Scientist: The target is 3-deoxy-D-manno-octulosonic acid transferase from Gammaproteobacteria: METELWPNLIAALHKRKIPLVIANARLSARSAAGYAKLGKFVRRLLRRITLIAAQNEEDGARFVALGAKNNQVTVTGSLKFDIL

The starting antibody Fv, its heavy (HC) and light (LC) chains each numbered sequentially, is: VH: EVQLVESGPALVKPTQTLTLTCSFSGFSLSEAGVYLSWIRQPPGKALEWLALIILGTNSDYITYSSSLKTRLTISKDTSKSQVVLTMTNMDPVDTATYYCARMLQSDDTPGFYFDLWGRGTLVTVSS VL: QPVLTQPPSASGTPGQRVTISCSGSSSNAFYSDVSWYQQVPGTAPKLLIYGDDERPSGVPDRFSGSKSATSASLAISGLQSEDEADYYCAALEIGESLAMVFGGGTKLTVL

Predicted structure:
Amino acid sequence: METELWPNLIAALHKRKIPLVIANARLSARSAAGYAKLGKFVRRLLRRITLIAAQNEEDGARFVALGAKNNQVTVTGSLKFDIL
Amino acid sequence: EVQLVESGPALVKPTQTLTLTCSFSGFSLSEAGVYLSWIRQPPGKALEWLALIILGTNSDYITYSSSLKTRLTISKDTSKSQVVLTMTNMDPVDTATYYCARMLQSDDTPGFYFDLWGRGTLVTVSS
Amino acid sequence: QPVLTQPPSASGTPGQRVTISCSGSSSNAFYSDVSWYQQVPGTAPKLLIYGDDERPSGVPDRFSGSKSATSASLAISGLQSEDEADYYCAALEIGESLAMVFGGGTKLTVL
């Protein structure tokens, strides 16, 4: 199952300065190409996330390619999705 | 002062393994949005991207040119501020100037770009 | 084969405006914002434009970039003899794999 980005929830948490961690983050090459078409919107969205816990290095690289910074991404394997 | 310097052999024989070192100073690859690539340019020909390394929080993210990925390995030695490129099974067509370059990820506009290049090192593969 | 397509050459006389195009070769891949590089023969490339249209400090404002849905362009206004060089575009290709890709380069001659 691909990671879902919930723009309104993410924006609300960011506005209230609540840290957000996305666990079990997964991103296929096809989904990365699809998200990339949304341009700056996706990049701004990803930059609002405190930490993206990707399932593997390939998924981590795809989050960086879409606009996350390297210090936002870690590889932890499969974990449950959490909101702090 | 911010610098990158490539080093390695000027001449290799066919089938040998090439090892190139990029020594950098004045910045850290641990900084957010600061990455490193290798690029080559055969004499009189276009630039060709080879590899990218991104230092993550607990894992590195490494990508290679798809046509060369079976021959390339990139590694780091952060204690020496160095990144190493290894290329196996060298052939005369691999004769090129090899560059390392700093790649930045923009804060304001989306994208990736090479803001700082080493002077390059010419590697000739003999017959 | 370069993934990004540029004309192999361009020319102009001093004072003219010259444009160099850059377009992706694959309809199934996404290409990031474009960056442009100047390479004087015998030297390393130098960044001219990033983010499609941003100029780093020290690059004259007669260099400008733009991007449409189908291609990116580098424009050089007020052409000077010192602008004679090779010019490359680059972008991140997001497809089956992630790769930085360069154009084939454009040799600019100032007549």
């Amino acid at each position: 199952m691909e990671t879902e980005l919930w723009p309104n929830l993410i924006a609300a948490l960011h506005k209230r300065k609540i840290p957000l961690v996305i666990a079990n983050a997964r991103l296929s090459a096809r989904s990365a190409a699809g998200y990339a078409k949304l341009g700056k919107f996706v990049r701004r969205l990803l930059r609002r996330i405190t930490l993206i816990a990707a399932q593997n290095e390939e998924d981590g690289a795809r989050f960086v390619a879409l606009g996350a910074k390297n210090n936002q991404v870690t590889v932890t394997g499969s974990l449950k999705f959490d909101i702090l | 002062e911010v610098q990158l310097v490539e080093s390695g052999p000027a001449l290799v024989k066919p089938t040998q393994t090439l090892t190139l070192t990029c020594s950098f100073s004045g910045f850290s690859l641990s900084e957010a949005g600061v990455y490193l690539s290798w690029i080559r340019q055969p004499p009189g020909k276009a630039l060709e991207w080879l590899a990218l390394i991104i230092l993550g929080t607990n894992s590195d993210y490494i990508t290679y040119s798809s046509s060369l990925k079976t021959r390339l390995t990139i590694s780091k030695d952060t204690s020496k501020s160095q990144v190493v490129l290894t290329m196996t099974n060298m052939d005369p067509v691999d004769t090129a100037t090899y560059y390392c370059a700093r790649m930045l990820q923009s804060d304001d506009t989306p994208g990736f770009y090479f803001d700082l290049w080493g002077r390059g090192t010419l590697v000739t593969v003999s017959s | 084969q370069p993934v990004l397509t540029q004309p192999p050459s361009a020319s102009g006389t001093p004072g003219q405006r010259v444009t160099i195009s850059c377009s992706g070769s694959s309809s199934n891949a996404f290409y990031s914002d474009v960056s442009w590089y100047q390479q004087v023969p015998g030297t390393a490339p130098k960044l001219l434009i990033y983010g499609d249209d941003e100029r780093p400090s020290g690059v004259p404002d007669r260099f400008s970039g733009s991007k449409s849905a189908t291609s990116a362009s580098l424009a050089i206004s007020g052409l000077q003899s010192e602008d004679e060089a090779d010019y490359y575009c680059a972008a991140l290709e997001i497809g089956e794999s992630l790769a930085m890709v360069f154009g084939g380069g454009t040799k600019l001659t100032v007549l």

Colleague: Every structure and binding effect we discuss is computed, not measured.

Scientist: Is HC Thr57→Ile/Pro110→Asn deleterious to binding?

Colleague: No, it is predicted to be advantageous, and becomes the parent. In CDR-H2, Ile57 trades threonine's hydrogen bonds for packing against target strand residues Val73 and Thr74, as suits a nonpolar side chain. In CDR-H3, Asn110 keeps proline's contact with target Arg43 but not Lys40. Either change could be responsible.

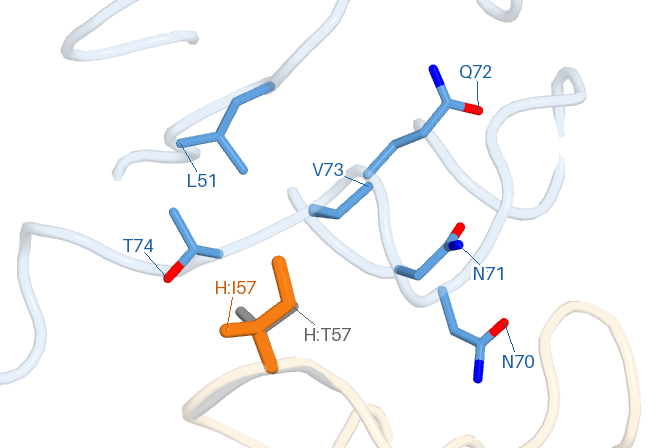
HC Thr57→Ile (old side chain gray, new orange) beside target Asn71, Val73 and Thr74 (blue). Dashes in these pictures mark polar contacts in a single prediction; a bond that most other predictions lack is treated as absent in the text.

Scientist: How would you classify the effect of HC Leu29→Arg/Gly33→Ser?

Colleague: Predicted binding is greatly decreased. In the parent's CDR-H1, Leu29 grazes target Asn70 and the Gly33 backbone hydrogen-bonds to it. The variant cannot be placed reliably, so its contacts offer no explanation.

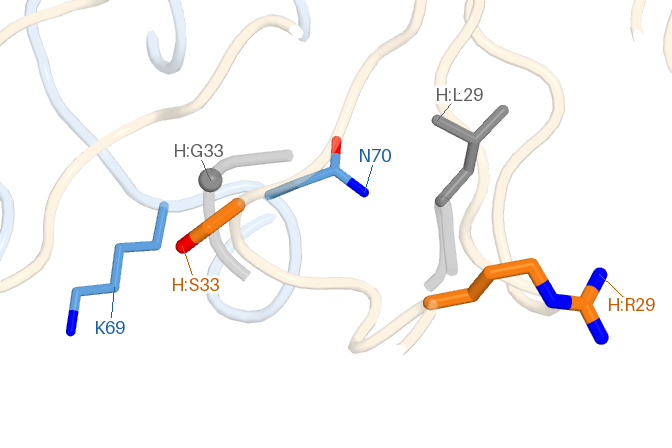
HC Leu29→Arg/Gly33→Ser near target Lys69 and Asn70.

Scientist: Does HC Leu29→Tyr/LC Glu96→Ser improve binding?

Colleague: No, it makes predicted binding much worse. Tyr29 finds no stable contact, and CDR-L3 position 96 stays peripheral. The pose shifts, and HC Glu31 and Gly33 lose their backbone bonds to target Asn70. Leu29 may support the loop's shape, though neither round isolates it.

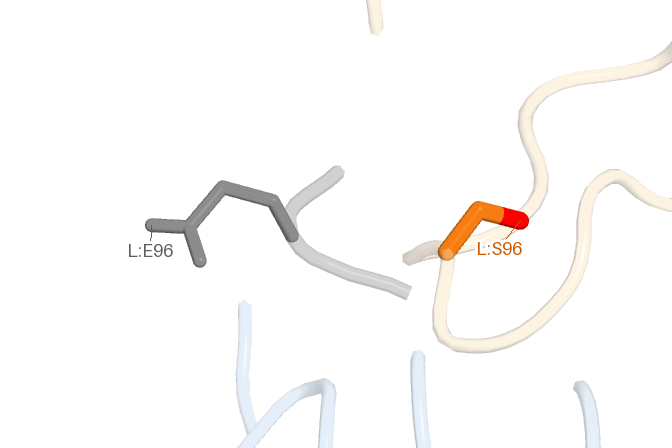
LC Glu96→Ser, with the old binder overlaid on the new pose and no target residue close enough to draw.

Scientist: If we swap in HC Tyr35→Phe/Gln105→Asp, does the binder hold on differently?

Colleague: Not really; the prediction is similar, so the parent stays. Phe35 still packs against target Val64 and Asn70, without the hydroxyl's hydrogen bonds. In CDR-H3, Asp105 exchanges bonds to the target's Val64 and Ala68 backbone for salt bridges with Arg43 and Arg47. Gains and losses may cancel.

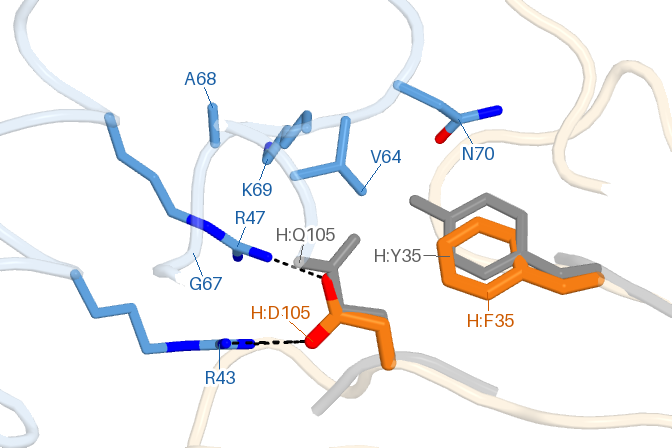
HC Tyr35→Phe/Gln105→Asp among target Arg43, Arg47, Val64 and Asn70.

Scientist: Is HC Gly56→Phe/Gln105→Asn deleterious?

Colleague: No, it is advantageous in the prediction and is carried forward. Gly56 hardly reached the target, whereas the phenylalanine ring covers target Glu57, Gly60, Ala61, Asn70, Val73 and Val75, plausibly filling space between helix and strand. Asn105 keeps glutamine's bonds to the target backbone and adds one to Arg47, so both changes may contribute.

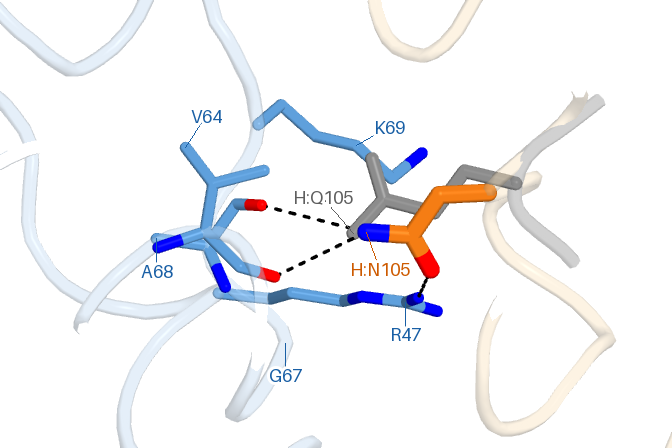
HC Gln105→Asn beside target Arg47, Val64, Ala68 and Lys69.

Scientist: Is binding increased, decreased or unchanged by HC Gly33→Asp/LC Tyr31→Asp?

Colleague: Increased, by prediction, giving a new parent. HC Asp33 keeps the backbone bond to target Asn70 and adds a salt bridge to Arg47. In CDR-L1, where tyrosine had no stable contact, Asp31 touches target Ala36 and pairs with Lys37. Both carboxylates appear to complement positive charges on the target's helices.

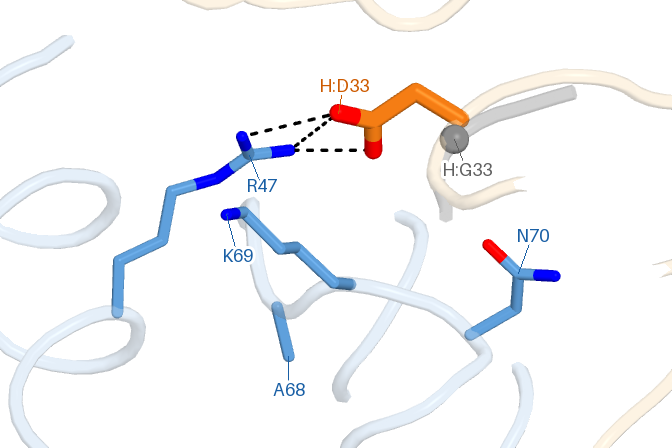
HC Gly33→Asp near target Arg47, Lys69 and Asn70.

Scientist: Does HC Leu55→Pro/Ser106→Pro improve binding?

Colleague: No, it is predicted to be roughly neutral, and isn't kept. These positions bond through their backbones to target Asn70 and Arg43 respectively. Both prolines preserve those bonds, which may explain the tolerance.

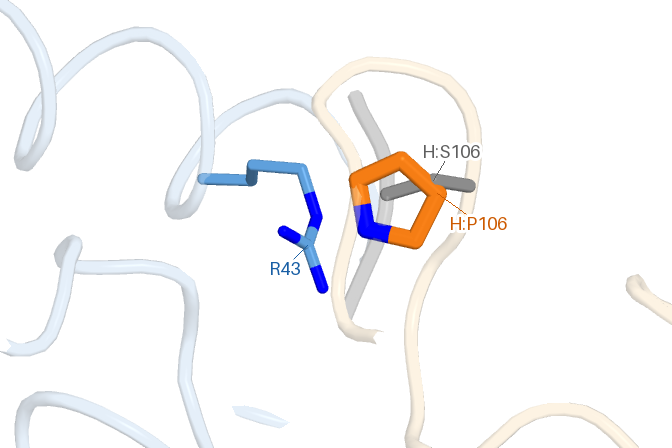
HC Ser106→Pro beside target Arg43.

Scientist: With HC Asn58→Arg/Ser106→Pro, does the binder hold on differently?

Colleague: Not really; modelled binding stays level, and so we keep the parent. Arg58 still hydrogen-bonds to target Thr74 but loses asparagine's packing there and its bond to the Val75 backbone. Pro106 again retains its backbone bond to target Arg43.

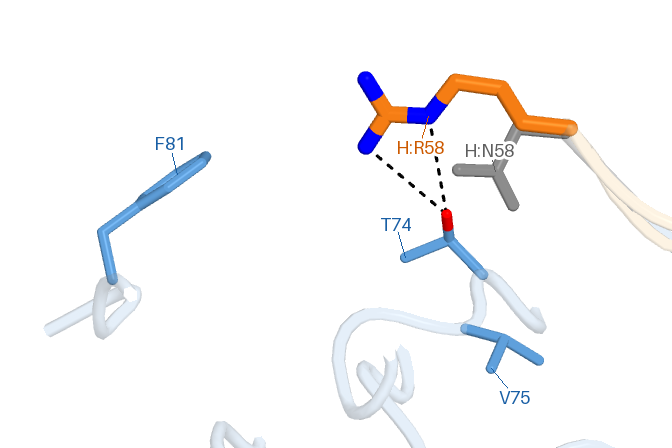
HC Asn58→Arg near target Thr74, Val75 and Phe81.

Scientist: Is HC Ala32→Ser/Asp108→Tyr deleterious?

Colleague: No, it is computed to be neutral, and the parent stands. Ser32 loosens alanine's contact with target Lys69. Position 108 bonds to target Lys40 through its backbone, which tyrosine does just as aspartate did.

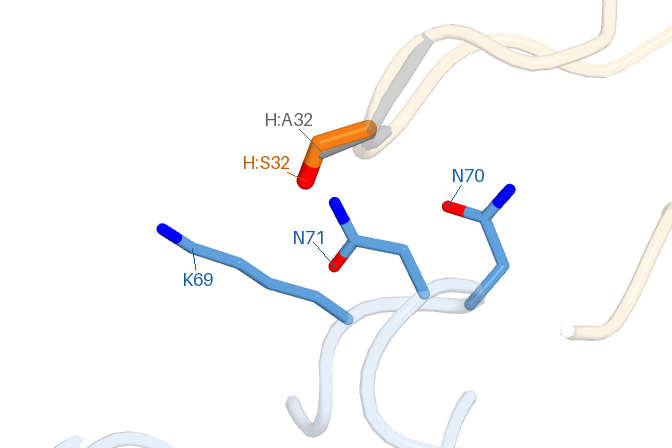
HC Ala32→Ser near target Lys69, Asn70 and Asn71.

Scientist: How would you classify HC Asp60→Arg/LC Asn28→Ala?

Colleague: Predicted binding is sharply decreased. HC Asp60 only brushed target Glu57, and LC Asn28 target Lys37. The variant has no dependable pose, and such faint contacts don't explain the drop. Perhaps one of these residues maintains its loop's conformation.

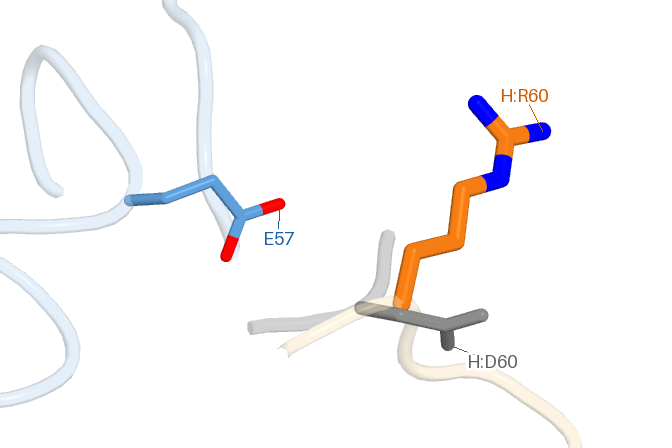
HC Asp60→Arg near target Glu57.

Scientist: Does HC Glu31→Leu/Asn110→Gln improve binding?

Colleague: No, it is expected to be roughly neutral, so neither change stays. Leu31 preserves the backbone bond to target Asn70. The longer Gln110 reaches beyond target Gly39 to pack and hydrogen-bond with Leu66, while HC Asn105 loses a backbone bond to target Arg47.

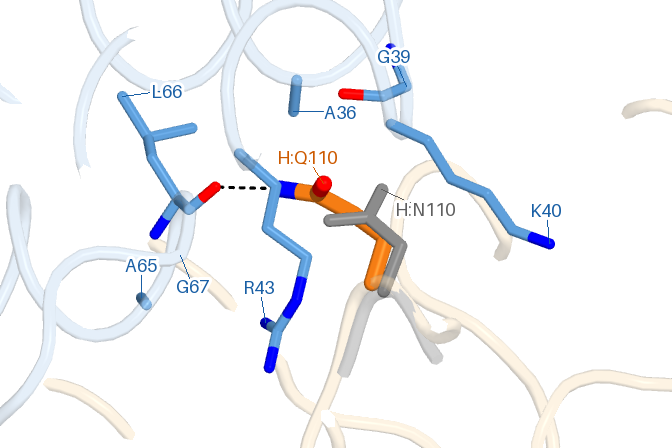
HC Asn110→Gln near target Gly39 and Leu66.

Scientist: If we swap in HC Tyr35→Leu/Ser59→Glu, does the hold change?

Colleague: Yes, the predicted hold is far weaker, with no trustworthy pose. Leucine removes the ring that lay against target Val64 and Asn70. Glutamate puts negative charge where serine skimmed target Glu57. Lost packing and repulsion are both plausible causes.

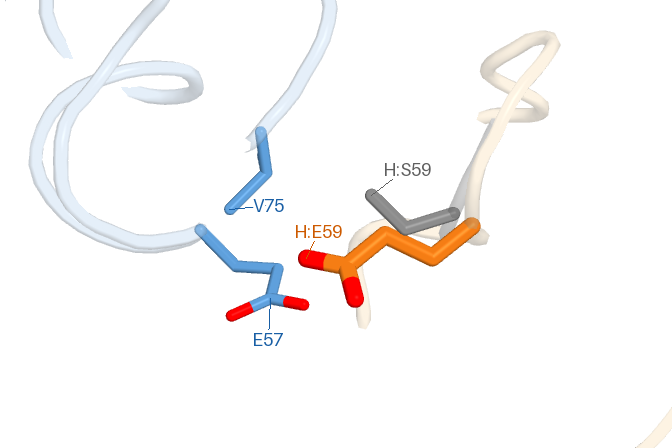
HC Ser59→Glu, overlaid on the parent's pose, near target Glu57 and Val75.

Scientist: Is HC Tyr61→Pro/LC Leu98→Phe deleterious?

Colleague: Yes, severely so in the prediction. Tyr61 packed against target Glu57, Glu58 and Ala61 and hydrogen-bonded to Glu58. Proline loses all of that, and HC Phe56 also sheds contacts. LC Phe98 touches target Ala61 and Ala65 as leucine did, so proline is the likelier cause.

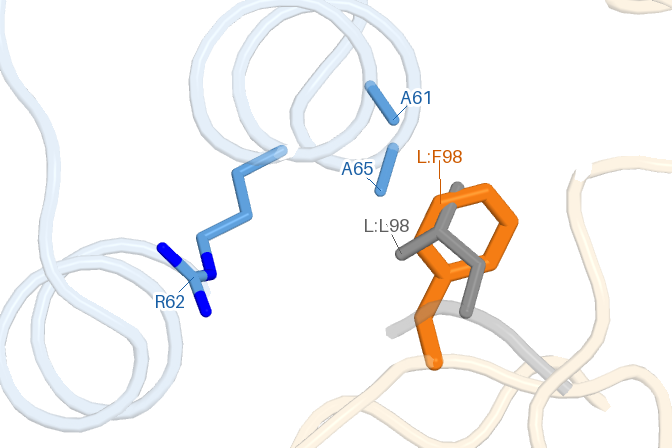
LC Leu98→Phe beside target Ala61, Arg62 and Ala65.

Scientist: Is binding increased, decreased or unchanged by HC Asp33→Glu/Asn105→Glu?

Colleague: Decreased, as modelled. Both glutamates form salt bridges with target Arg47, and Glu33 keeps aspartate's other contact. However, position 105 loses its hydrogen bonds to target Arg43, Arg47 and Val64. An extra charge pair may not compensate for that network.

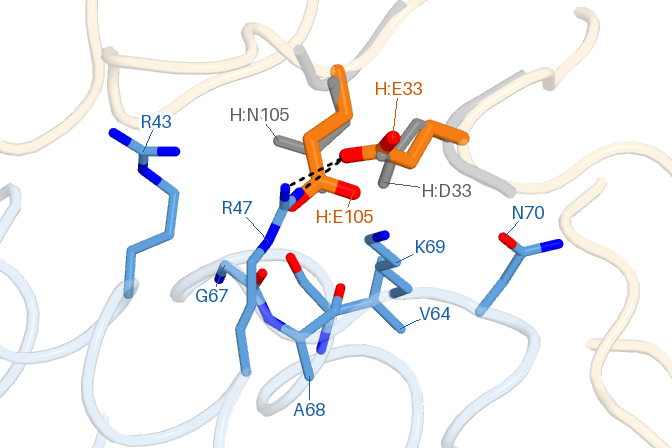
HC Asp33→Glu/Asn105→Glu among target Arg43, Arg47, Val64 and Asn70.

Scientist: Does HC Tyr35→His/Phe56→Trp improve binding?

Colleague: No, it makes predicted binding worse. The smaller, more polar His35 keeps target Asn70 but loses Val64, while Trp56 adds that valine to phenylalanine's contacts. The salt bridge from LC Asp31 to target Lys37 also disappears. Either replacement ring could fit less well.

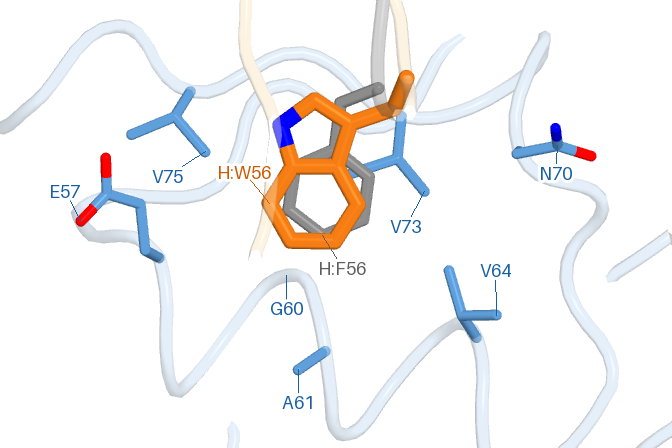
HC Phe56→Trp among target Glu57, Ala61, Val64, Val73 and Val75.

Scientist: With HC Asp108→Trp/LC Ile94→Tyr, does the binder hold on differently?

Colleague: Yes, it is predicted to hold less well. Trp108 retains the backbone bond to target Lys40. Ile94 touched target Arg62 and Ala65; tyrosine leaves Arg62 and spreads onto Ala32, Ala33, Ala36 and Leu66. Meanwhile HC Asn105 and Asp107 lose backbone bonds to the target's arginines, suggesting that added bulk disturbs CDR-H3.

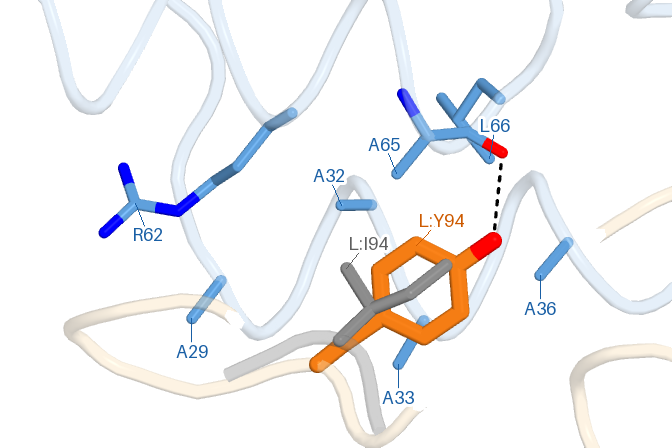
LC Ile94→Tyr among target Ala32, Ala33, Ala36, Arg62 and Ala65.

Scientist: Is HC Tyr35→Phe/LC Asp31→Ser deleterious?

Colleague: No, it is predicted to be neutral. Phe35 again preserves packing against target Val64 and Asn70, suggesting the hydroxyl is dispensable. LC Ser31 gives up the salt bridge to target Lys37, so that pairing seems inessential here.

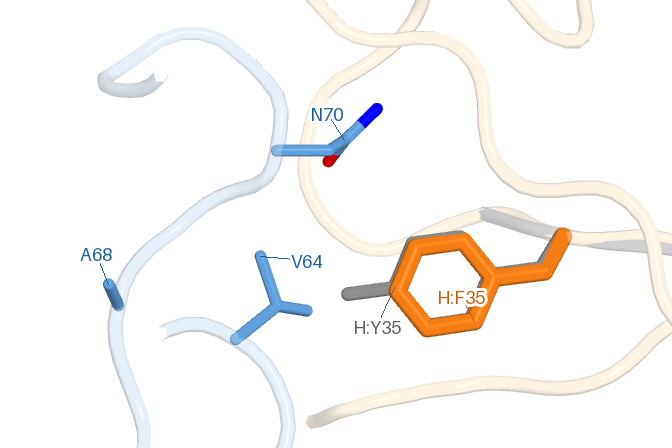
HC Tyr35→Phe beside target Val64, Ala68 and Asn70.

Scientist: Which design is best overall?

Colleague: The parent from round six, predicted to bind far better than the start. It carries HC Gly33→Asp/Gly56→Phe/Thr57→Ile/Gln105→Asn/Pro110→Asn and LC Tyr31→Asp: VH: EVQLVESGPALVKPTQTLTLTCSFSGFSLSEADVYLSWIRQPPGKALEWLALIILFINSDYITYSSSLKTRLTISKDTSKSQVVLTMTNMDPVDTATYYCARMLNSDDTNGFYFDLWGRGTLVTVSS VL: QPVLTQPPSASGTPGQRVTISCSGSSSNAFDSDVSWYQQVPGTAPKLLIYGDDERPSGVPDRFSGSKSATSASLAISGLQSEDEADYYCAALEIGESLAMVFGGGTKLTVL

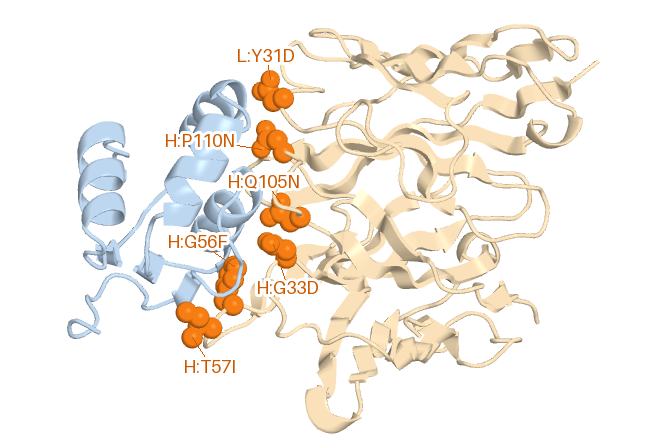
The final complex, target pale blue and binder pale orange, with side chains that differ from the start as orange spheres.

Scientist: What does this target want from a binder?

Colleague: The changes came in pairs, so individual preferences are inferred. The predictions favor hydrophobic packing by HC Phe56 and Ile57 around the target's Val73 strand, HC Tyr61 on the adjoining helix, and tyrosine or phenylalanine at HC 35 against target Val64. LC Ile94 and Leu98 cover target Ala65.

Near target Arg43 and Arg47, they favor short polar side chains: HC Asp33 for charge and Asn105 for hydrogen bonds. The charge at LC 31 seems optional, and HC 31, 55, 106 and 108, which bond through their backbones, appear tolerant.

They argue against replacing HC Leu29 or Tyr61, putting glutamate at HC 59 or 105, or altering HC Asp60 and LC Asn28 together. Larger rings at HC 56 and LC 94 also warrant caution, since both touched more of the target in designs with weaker predicted binding.